# Substitutions in a nanobody against a Nocardia peptidase A2 domain-containing protein

The starting design is a nanobody that rests its three CDR loops and part of its framework against a largely helical surface of a Nocardia peptidase A2 domain-containing protein.

Target sequence, possibly a single domain: MTPDEQTRHAHPQVTAEDLRMLLDTGSDGTRLVLVQGQVRLETGGAVEGLELIRRADLSDRVGAHPDQHELLEQAELLNTLIRLQGA

Starting nanobody: EVQLLESGGGLVQPGGSLRLSCAASGFTSSIPFMSWVRQAPGKGPEWVSGILEDGDSTYYARSVKGRFTISRDNSKNTLYLQMNSLRAEDTAVYYCAREVFTGSPIGQRVVDDYRGQGTLVTVSS

Co-folded model of the target and the binder:
């Protein structure tokens, strides 16, 4: 896999893996955030960037052990909302 | 300025149905994404459902999937939520919202300027 292929494709910013990591490693207050086009996990207080979803909220939406399709659907929604944010 | 006005709430018994409406005014173009968010007494806001401007791309929280149906009528600038098979846990103030990122309480992305005053739904036997 080359960096060139990653930059040529419209890259979804949130992946199902990001969401699974949030569920698996975070506490209820852990959040997925977007900072300068990159998705990160944040456990602290005030943060720079756009808060996308908290672990607790994701868990409320899909449960503790969602299947891959449930995570892909949530990732699609979050990526859609990111795209619309600047409109 | 976009203004949002929710209506259609009320008291209903478990198993019943309600249809909520949200009238949008004061905007110059279609709103790309609309959603319903609810806040039960003593709880934080919970995203319920969303719909894109095409009217066909719909999204639901697991807790309401199969019972609630979101729709919009762009000719009337109106958003709807058909709620069927209502349960006591659906009791909440329901807000329509322009854009909602669910990692925030209902208001951080939708504070005052992007939601209405809400409509109360009470589900009680």
């Amino acid at each position: 896999m080359t960096p060139d292929e990653q930059t040529r494709h419209a890259h979804p910013q949130v992946t199902a893996e990001d969401l699974r990591m949030l569920l698996d490693t975070g506490s209820d207050g852990t959040r997925l955030v977007l900072v300068q086009g990159q998705v990160r996990l944040e456990t602290g207080g005030a943060v720079e960037g756009l808060e996308l979803i908290r672990r607790a909220d994701l868990s409320d939406r899909v449960g503790a052990h969602p299947d891959q399709h449930e995570l892909l659907e949530q990732a699609e929604l979050l990526n859609t909302l990111i795209r619309l944010q600047g409109a | 300025e976009v203004q949002l006005l929710e209506s259609g709430g009320g008291l209903v018994q478990p198993g019943g149905s309600l249809r909520l409406s949200c009238a949008a005014s004061g905007f110059t173009s279609s709103i790309p994404f609309m959603s319903w968010v609810r806040q039960a007494p003593g709880k934080g806001p919970e995203w319920v459902s969303g719909i894109l401007e095409d009217g066909d791309s719909t999204y639901y929280a697991r807790s309401v999937k199969g019972r609630f149906t979101i729709s919009r009528d762009n000719s009337k600038n109106t958003l709807y939520l058909q709620m069927n098979s209502l349960r006591a846990e659906d009791t909440a103030v329901y807000y329509c919202a322009r854009e909602v990122f669910t990692g925030s309480p209902i208001g951080q992305r939708v504070v005052d300027d992007y939601r209405g005053q809400g409509t109360l739904v009470t589900v009680s036997s």

Numbering runs sequentially along each chain, without an antibody scheme. The binder's Pro32, Phe33, Trp47, Leu52 and Tyr59 together cover target Leu77, Thr80, Leu81 and Leu84, while its Phe101 reaches target Leu50 and Leu52. Binder Arg62 and Lys65 form salt bridges with target Glu70 and Glu73, respectively.

All structures and effects here come from computation, not from experiment. Each mutant is built from and compared with the reference, the best design so far.

## Phe101Gln

Problem: What happens when Phe101 in CDR3 becomes a polar glutamine?

Solution: Predicted binding is about the same, and the reference stays. Phenylalanine lies against target Leu50, Leu52, Leu81, Ile82 and Gln85, whereas Gln101 makes a backbone hydrogen bond to Gln85. The pose shifts, bringing binder Pro105, Ile106 and Gln108 onto the target, which may offset the lost packing.

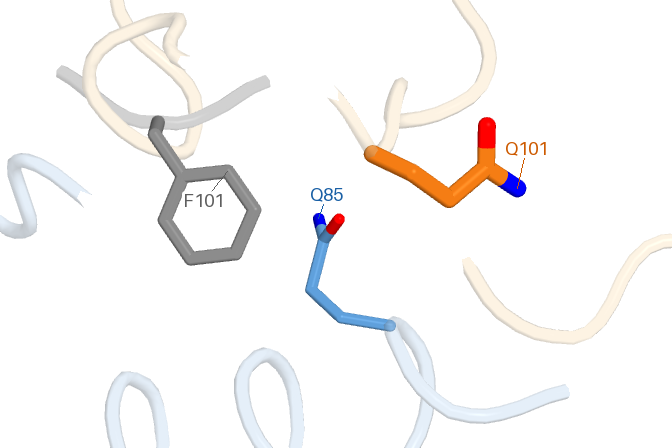
Phe101Gln beside target Gln85, with the old side chain gray, the new one orange and target residues blue. The close-ups each come from a single predicted structure, whose polar contacts are dashed; the text follows the consensus of the predictions, so the two can differ.

## Tyr59Asp and Phe101Gln

Problem: What if that glutamine comes with Tyr59Asp in CDR2?

Solution: This mutant is predicted to bind far more weakly. Tyr59 had covered target Leu77, and now the nanobody cannot be placed reliably. Since Phe101Gln alone is tolerated, suspicion falls on the aspartate.

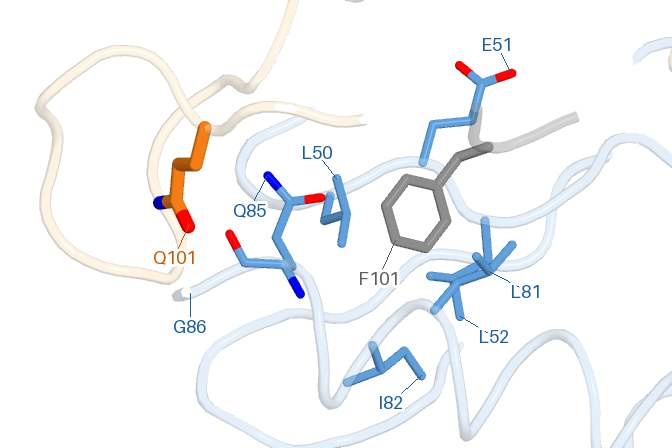
Phe101Gln with target Leu50, Leu52, Leu81 and Gln85.

## Tyr59Val and Phe101Ile

Problem: How do branched hydrophobic side chains fare at these two positions?

Solution: Much weaker binding is predicted, with no dependable pose. The rings that met target Leu77 and Leu81 are both gone, and this pair alone cannot tell us which loss matters.

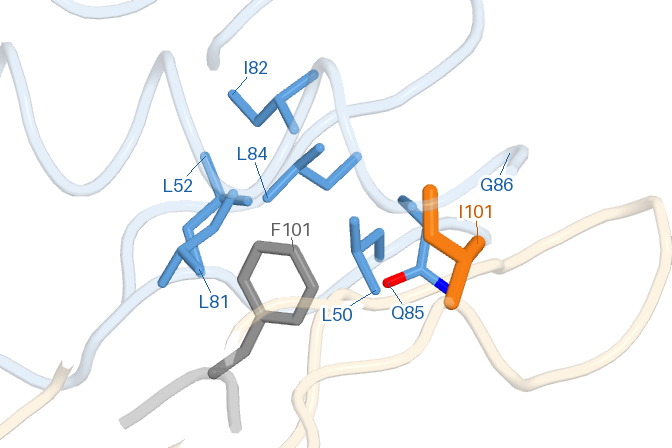
Phe101Ile with target Leu50, Leu52, Leu81 and Leu84.

## Thr102Val

Problem: Does swapping a hydroxyl for a methyl at CDR3 position 102 matter?

Solution: Predicted binding hardly changes, so threonine stays. It only grazes target Leu52, Ile53, Asp57 and Arg61. Valine leans on target Glu51, a charged partner that probably offers it little.

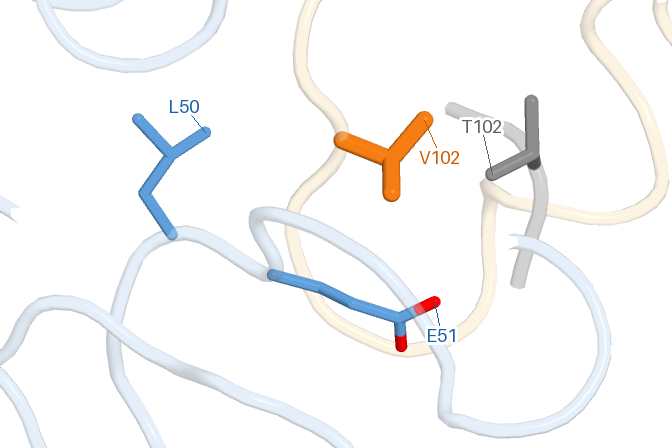
Thr102Val near target Leu50 and Glu51.

## Tyr59Lys and Arg109Phe

Problem: What follows when CDR2 gains a positive charge and CDR3 trades one for a ring?

Solution: The pair is predicted to bind much more weakly, and no reliable pose emerges. Binder Arg109 has no consistent target contact in the reference, so removing tyrosine from target Leu77 is the likelier cause.

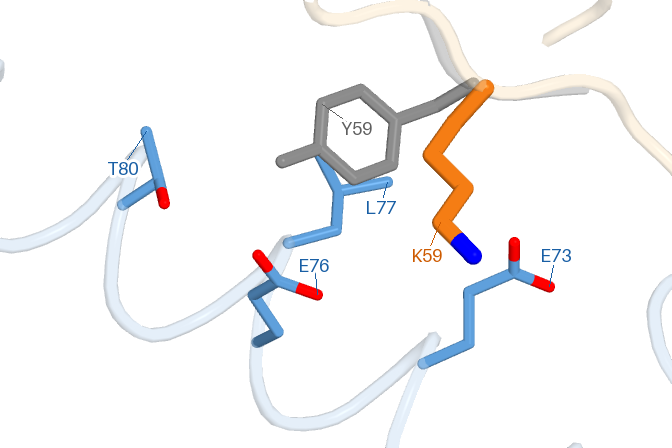
Tyr59Lys with target Glu73, Glu76, Leu77 and Thr80.

## Thr102Gly and Gly103Asn

Problem: What if the CDR3 glycine moves back one place and asparagine follows it?

Solution: The mutant is predicted to bind about as tightly as the reference, despite a shifted pose. Both original residues merely brush the target. Gly102 now skims target Glu51 and Asn103 finds no lasting partner, suggesting that neither position contributes much.

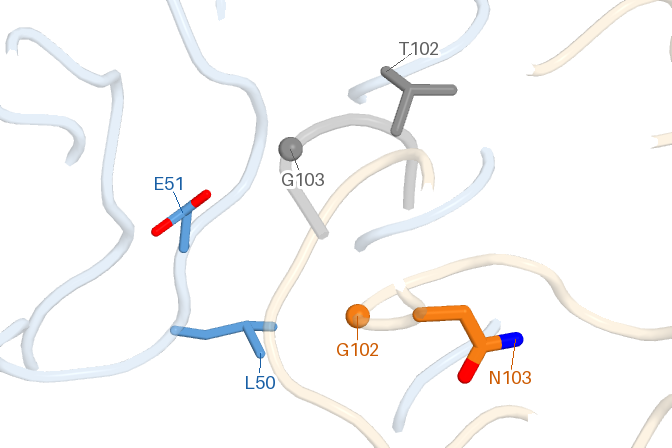
Thr102Gly and Gly103Asn near target Leu50 and Glu51.

## Tyr59Asp and Ser104Gly

Problem: How does aspartate at 59 fare alongside glycine at CDR3 position 104?

Solution: Predicted binding is far weaker, and the pose is uncertain. Ser104 has only a glancing contact with target Glu51 to lose, which again points toward the tyrosine on target Leu77.

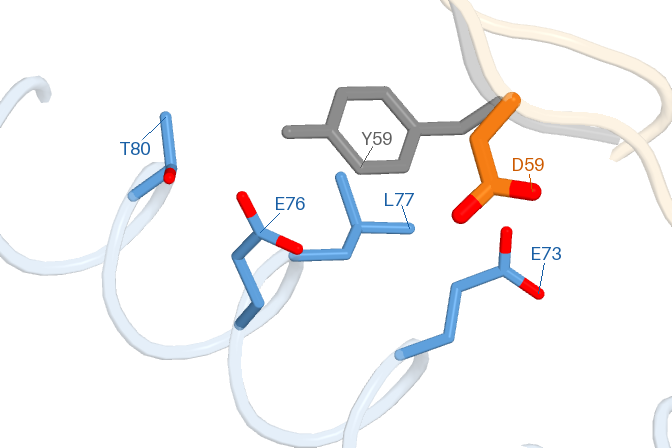
Tyr59Asp with target Glu73, Glu76, Leu77 and Thr80.

## Tyr59Val

Problem: What does valine at 59 do on its own?

Solution: It is predicted to bind far more weakly, with no trustworthy placement. Replacing the tyrosine is therefore enough by itself. Valine is hydrophobic, but probably cannot cover target Leu77 as the ring does.

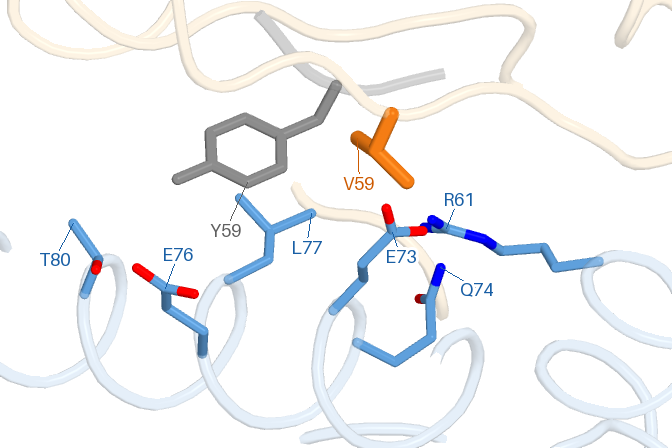
Tyr59Val with target Arg61, Glu73, Leu77 and Thr80.

## Tyr59Leu

Problem: And what about the longer leucine there?

Solution: This mutant too is predicted to bind much more weakly, and it has no settled pose. Aspartate, lysine, valine and leucine all lack tyrosine's flat ring and hydroxyl, so the site at target Leu77 seems to need more than hydrophobicity. The starting design remains the reference.

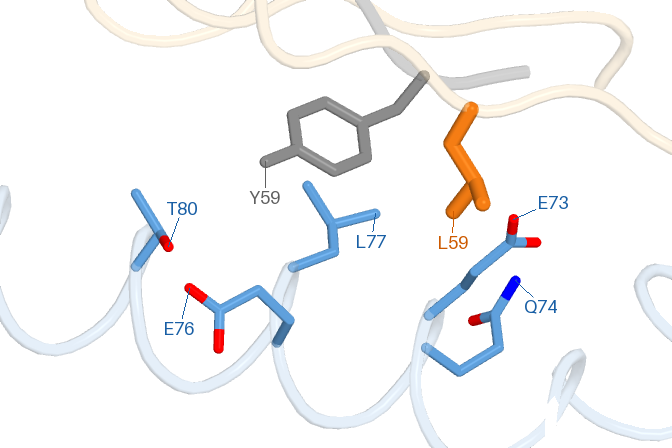
Tyr59Leu with target Glu73, Glu76, Leu77 and Thr80.

## Glu99Leu

Problem: What happens when Glu99, at the base of CDR3, becomes leucine?

Solution: The mutant is predicted to bind far more tightly and becomes the reference. Glutamate scarcely reaches target Gln85, while leucine nestles against target Leu81 and Leu84. Replacing a charge with hydrocarbon plausibly suits this oily helix face.

The pose also shifts. Binder Ile106 and Gln108 gain backbone hydrogen bonds with target Gly49, and Tyr59 reaches target Glu76, although Phe101 leaves target Leu52 and Leu81.

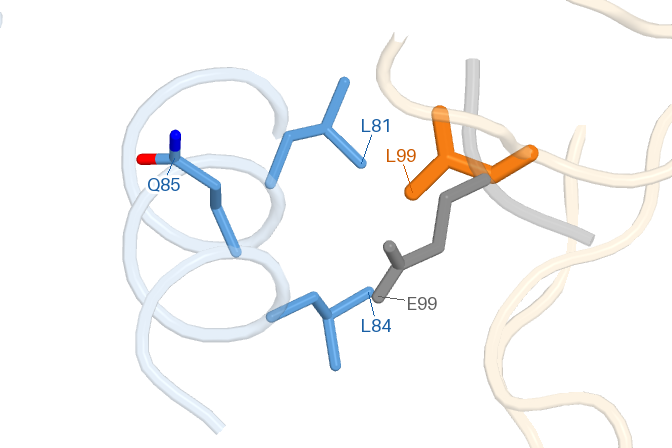
Glu99Leu with target Leu81, Leu84 and Gln85.

## Ile106His and Val110Ile

Problem: What do histidine at 106 and isoleucine at 110 do together in CDR3?

Solution: Tighter binding is predicted, and both are carried forward. Position 106 keeps its backbone bond to target Gly49, as does 110 to target Glu51. Valine's packing is limited to target Leu50, but isoleucine also reaches Leu52 and Leu81, and binder Tyr59 gains a hydrogen bond to target Glu76. Fuller packing is a plausible cause, though neither substitution is tested alone.

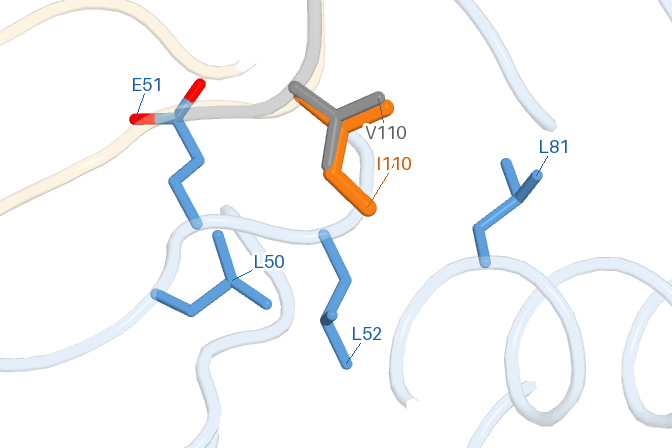
Val110Ile with target Leu50, Glu51, Leu52 and Leu81.

## Phe101Ser and Gln108Leu

Problem: What if CDR3 takes a small polar serine at 101 and a nonpolar leucine at 108?

Solution: The pair is predicted to bind far more weakly and is dropped. Serine hydrogen-bonds to target Gln85 but gives up the ring's packing against Leu50, Leu84 and Gln85. Leu108 retains backbone bonds to target Gly49 and Glu51, but loses glutamine's bond to Gln85.

Elsewhere, binder Arg109 pairs with target Glu51 while approaching the like-charged Arg54. Ile110 exchanges target Leu52 for Gln85, and Tyr59 loses its bond to target Glu76. No single change can be assigned the blame.

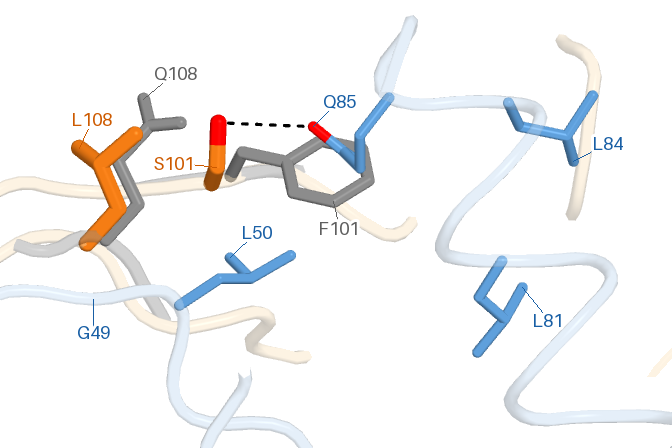
Phe101Ser and Gln108Leu with target Gly49, Leu50, Leu84 and Gln85.

## Phe33Tyr and His106Ile

Problem: What comes of adding a hydroxyl to Phe33 in CDR1 while returning 106 to isoleucine?

Solution: This mutant is predicted to bind more tightly and takes over as the reference. Tyr33 covers target Leu77 and Leu81 just as phenylalanine does. Ile106 keeps the backbone bond to target Gly49 and adds packing against Glu48, while binder Tyr59 gains contact with target Glu73. Either substitution, or both, could be responsible.

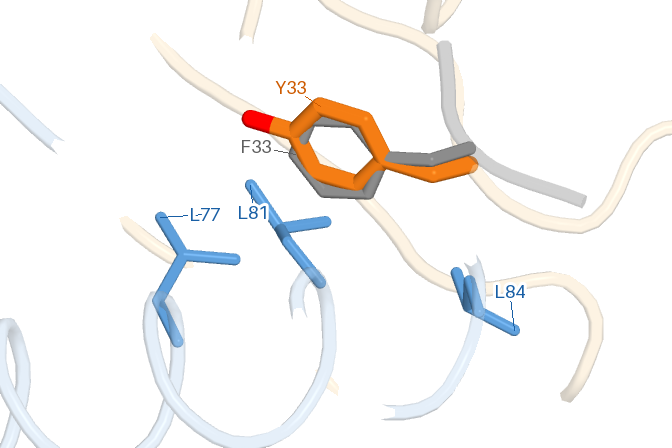
Phe33Tyr with target Leu77, Leu81 and Leu84.

## Ile106Leu

Problem: Does moving the side-chain branch at 106 make a difference?

Solution: Predicted binding is essentially unchanged, and the reference stands. Leucine loses the contact with target Glu48 but preserves the backbone bond to Gly49.

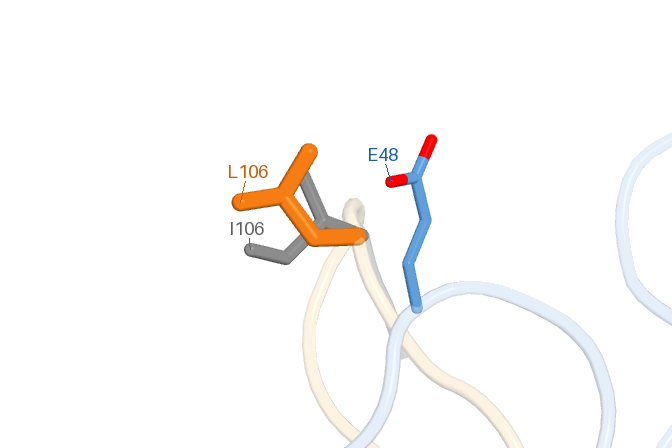
Ile106Leu beside target Glu48.

## Ile106Lys

Problem: How about a positively charged lysine in the same place?

Solution: Again the mutant is predicted to bind about equally well, so isoleucine stays. Lysine neither rests on target Glu48 nor forms a salt bridge with it. The bond to target Gly49 persists, suggesting that this position works mainly through its backbone.

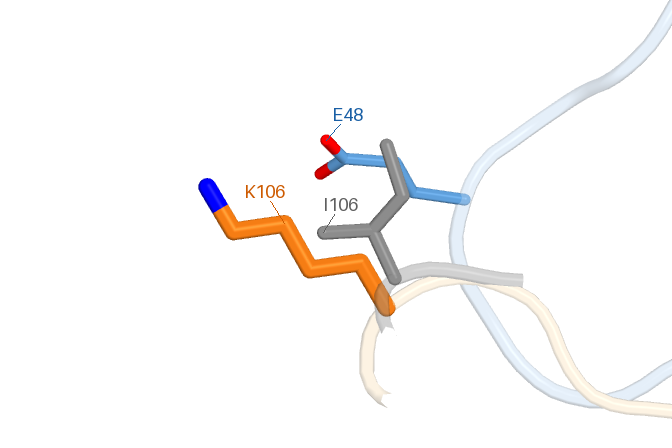
Ile106Lys beside target Glu48.

## Phe101Leu and Ile110Met

Problem: What happens with leucine at 101 and a flexible methionine at 110?

Solution: Predicted binding holds level, and neither substitution is kept. Met110 reproduces isoleucine's contacts, while Leu101 retains target Gln85 but not Leu50 or Leu84. Binder Leu99 loses target Leu84, Gln108 loses its bond to target Gln85, and Arg109 nears target Arg54. The contacts do not explain why these changes cost so little.

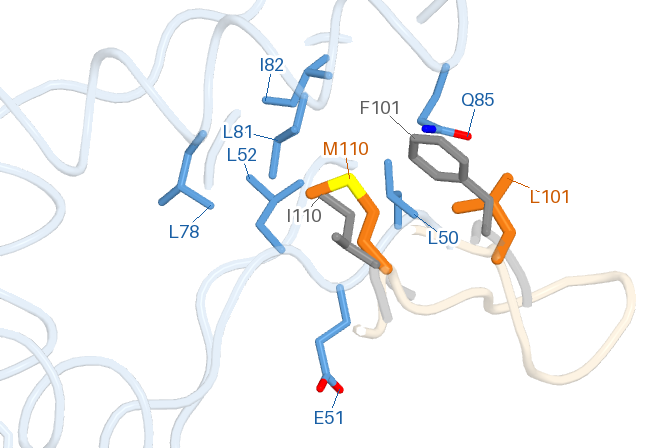
Phe101Leu and Ile110Met with target Leu50, Leu52, Leu81 and Gln85.

## What this target wants

The best design carries Phe33Tyr, Glu99Leu and Val110Ile. It has a confidently modelled interface and is predicted to bind far more tightly than the start.

Final nanobody: EVQLLESGGGLVQPGGSLRLSCAASGFTSSIPYMSWVRQAPGKGPEWVSGILEDGDSTYYARSVKGRFTISRDNSKNTLYLQMNSLRAEDTAVYYCARLVFTGSPIGQRIVDDYRGQGTLVTVSS

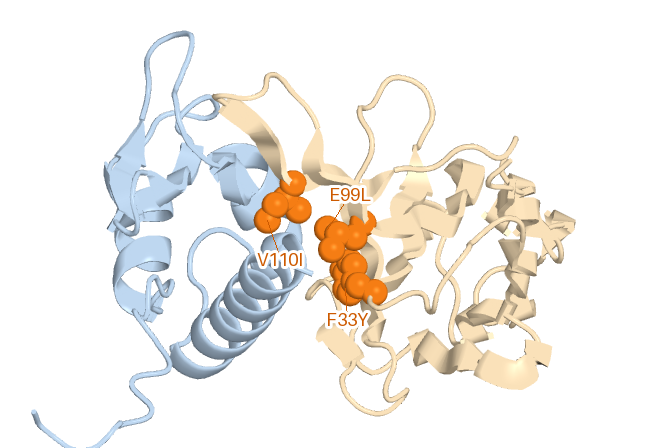
The whole final complex, with the target pale blue, the binder pale orange and side chains that differ from the start as orange spheres.

The predictions favor hydrophobic cover for the target's leucines. Binder Leu99, against target Leu81 and Leu84, gives the clearest gain. Isoleucine at 110, or possibly methionine, spans target Leu50, Leu52 and Leu81, while an aromatic ring at 33 and tyrosine at 59 cover target Leu77.

Polar contacts border this patch. The binder backbone at 106, 108 and 110 pairs with target Gly49 and Glu51, and framework Arg62 and Lys65 supply positive charges for target Glu70 and Glu73. Binder positions 102, 103 and 106 appear tolerant of different side chains.

The predictions argue against replacing Tyr59, leaving glutamate at 99, or combining serine at 101 with leucine at 108.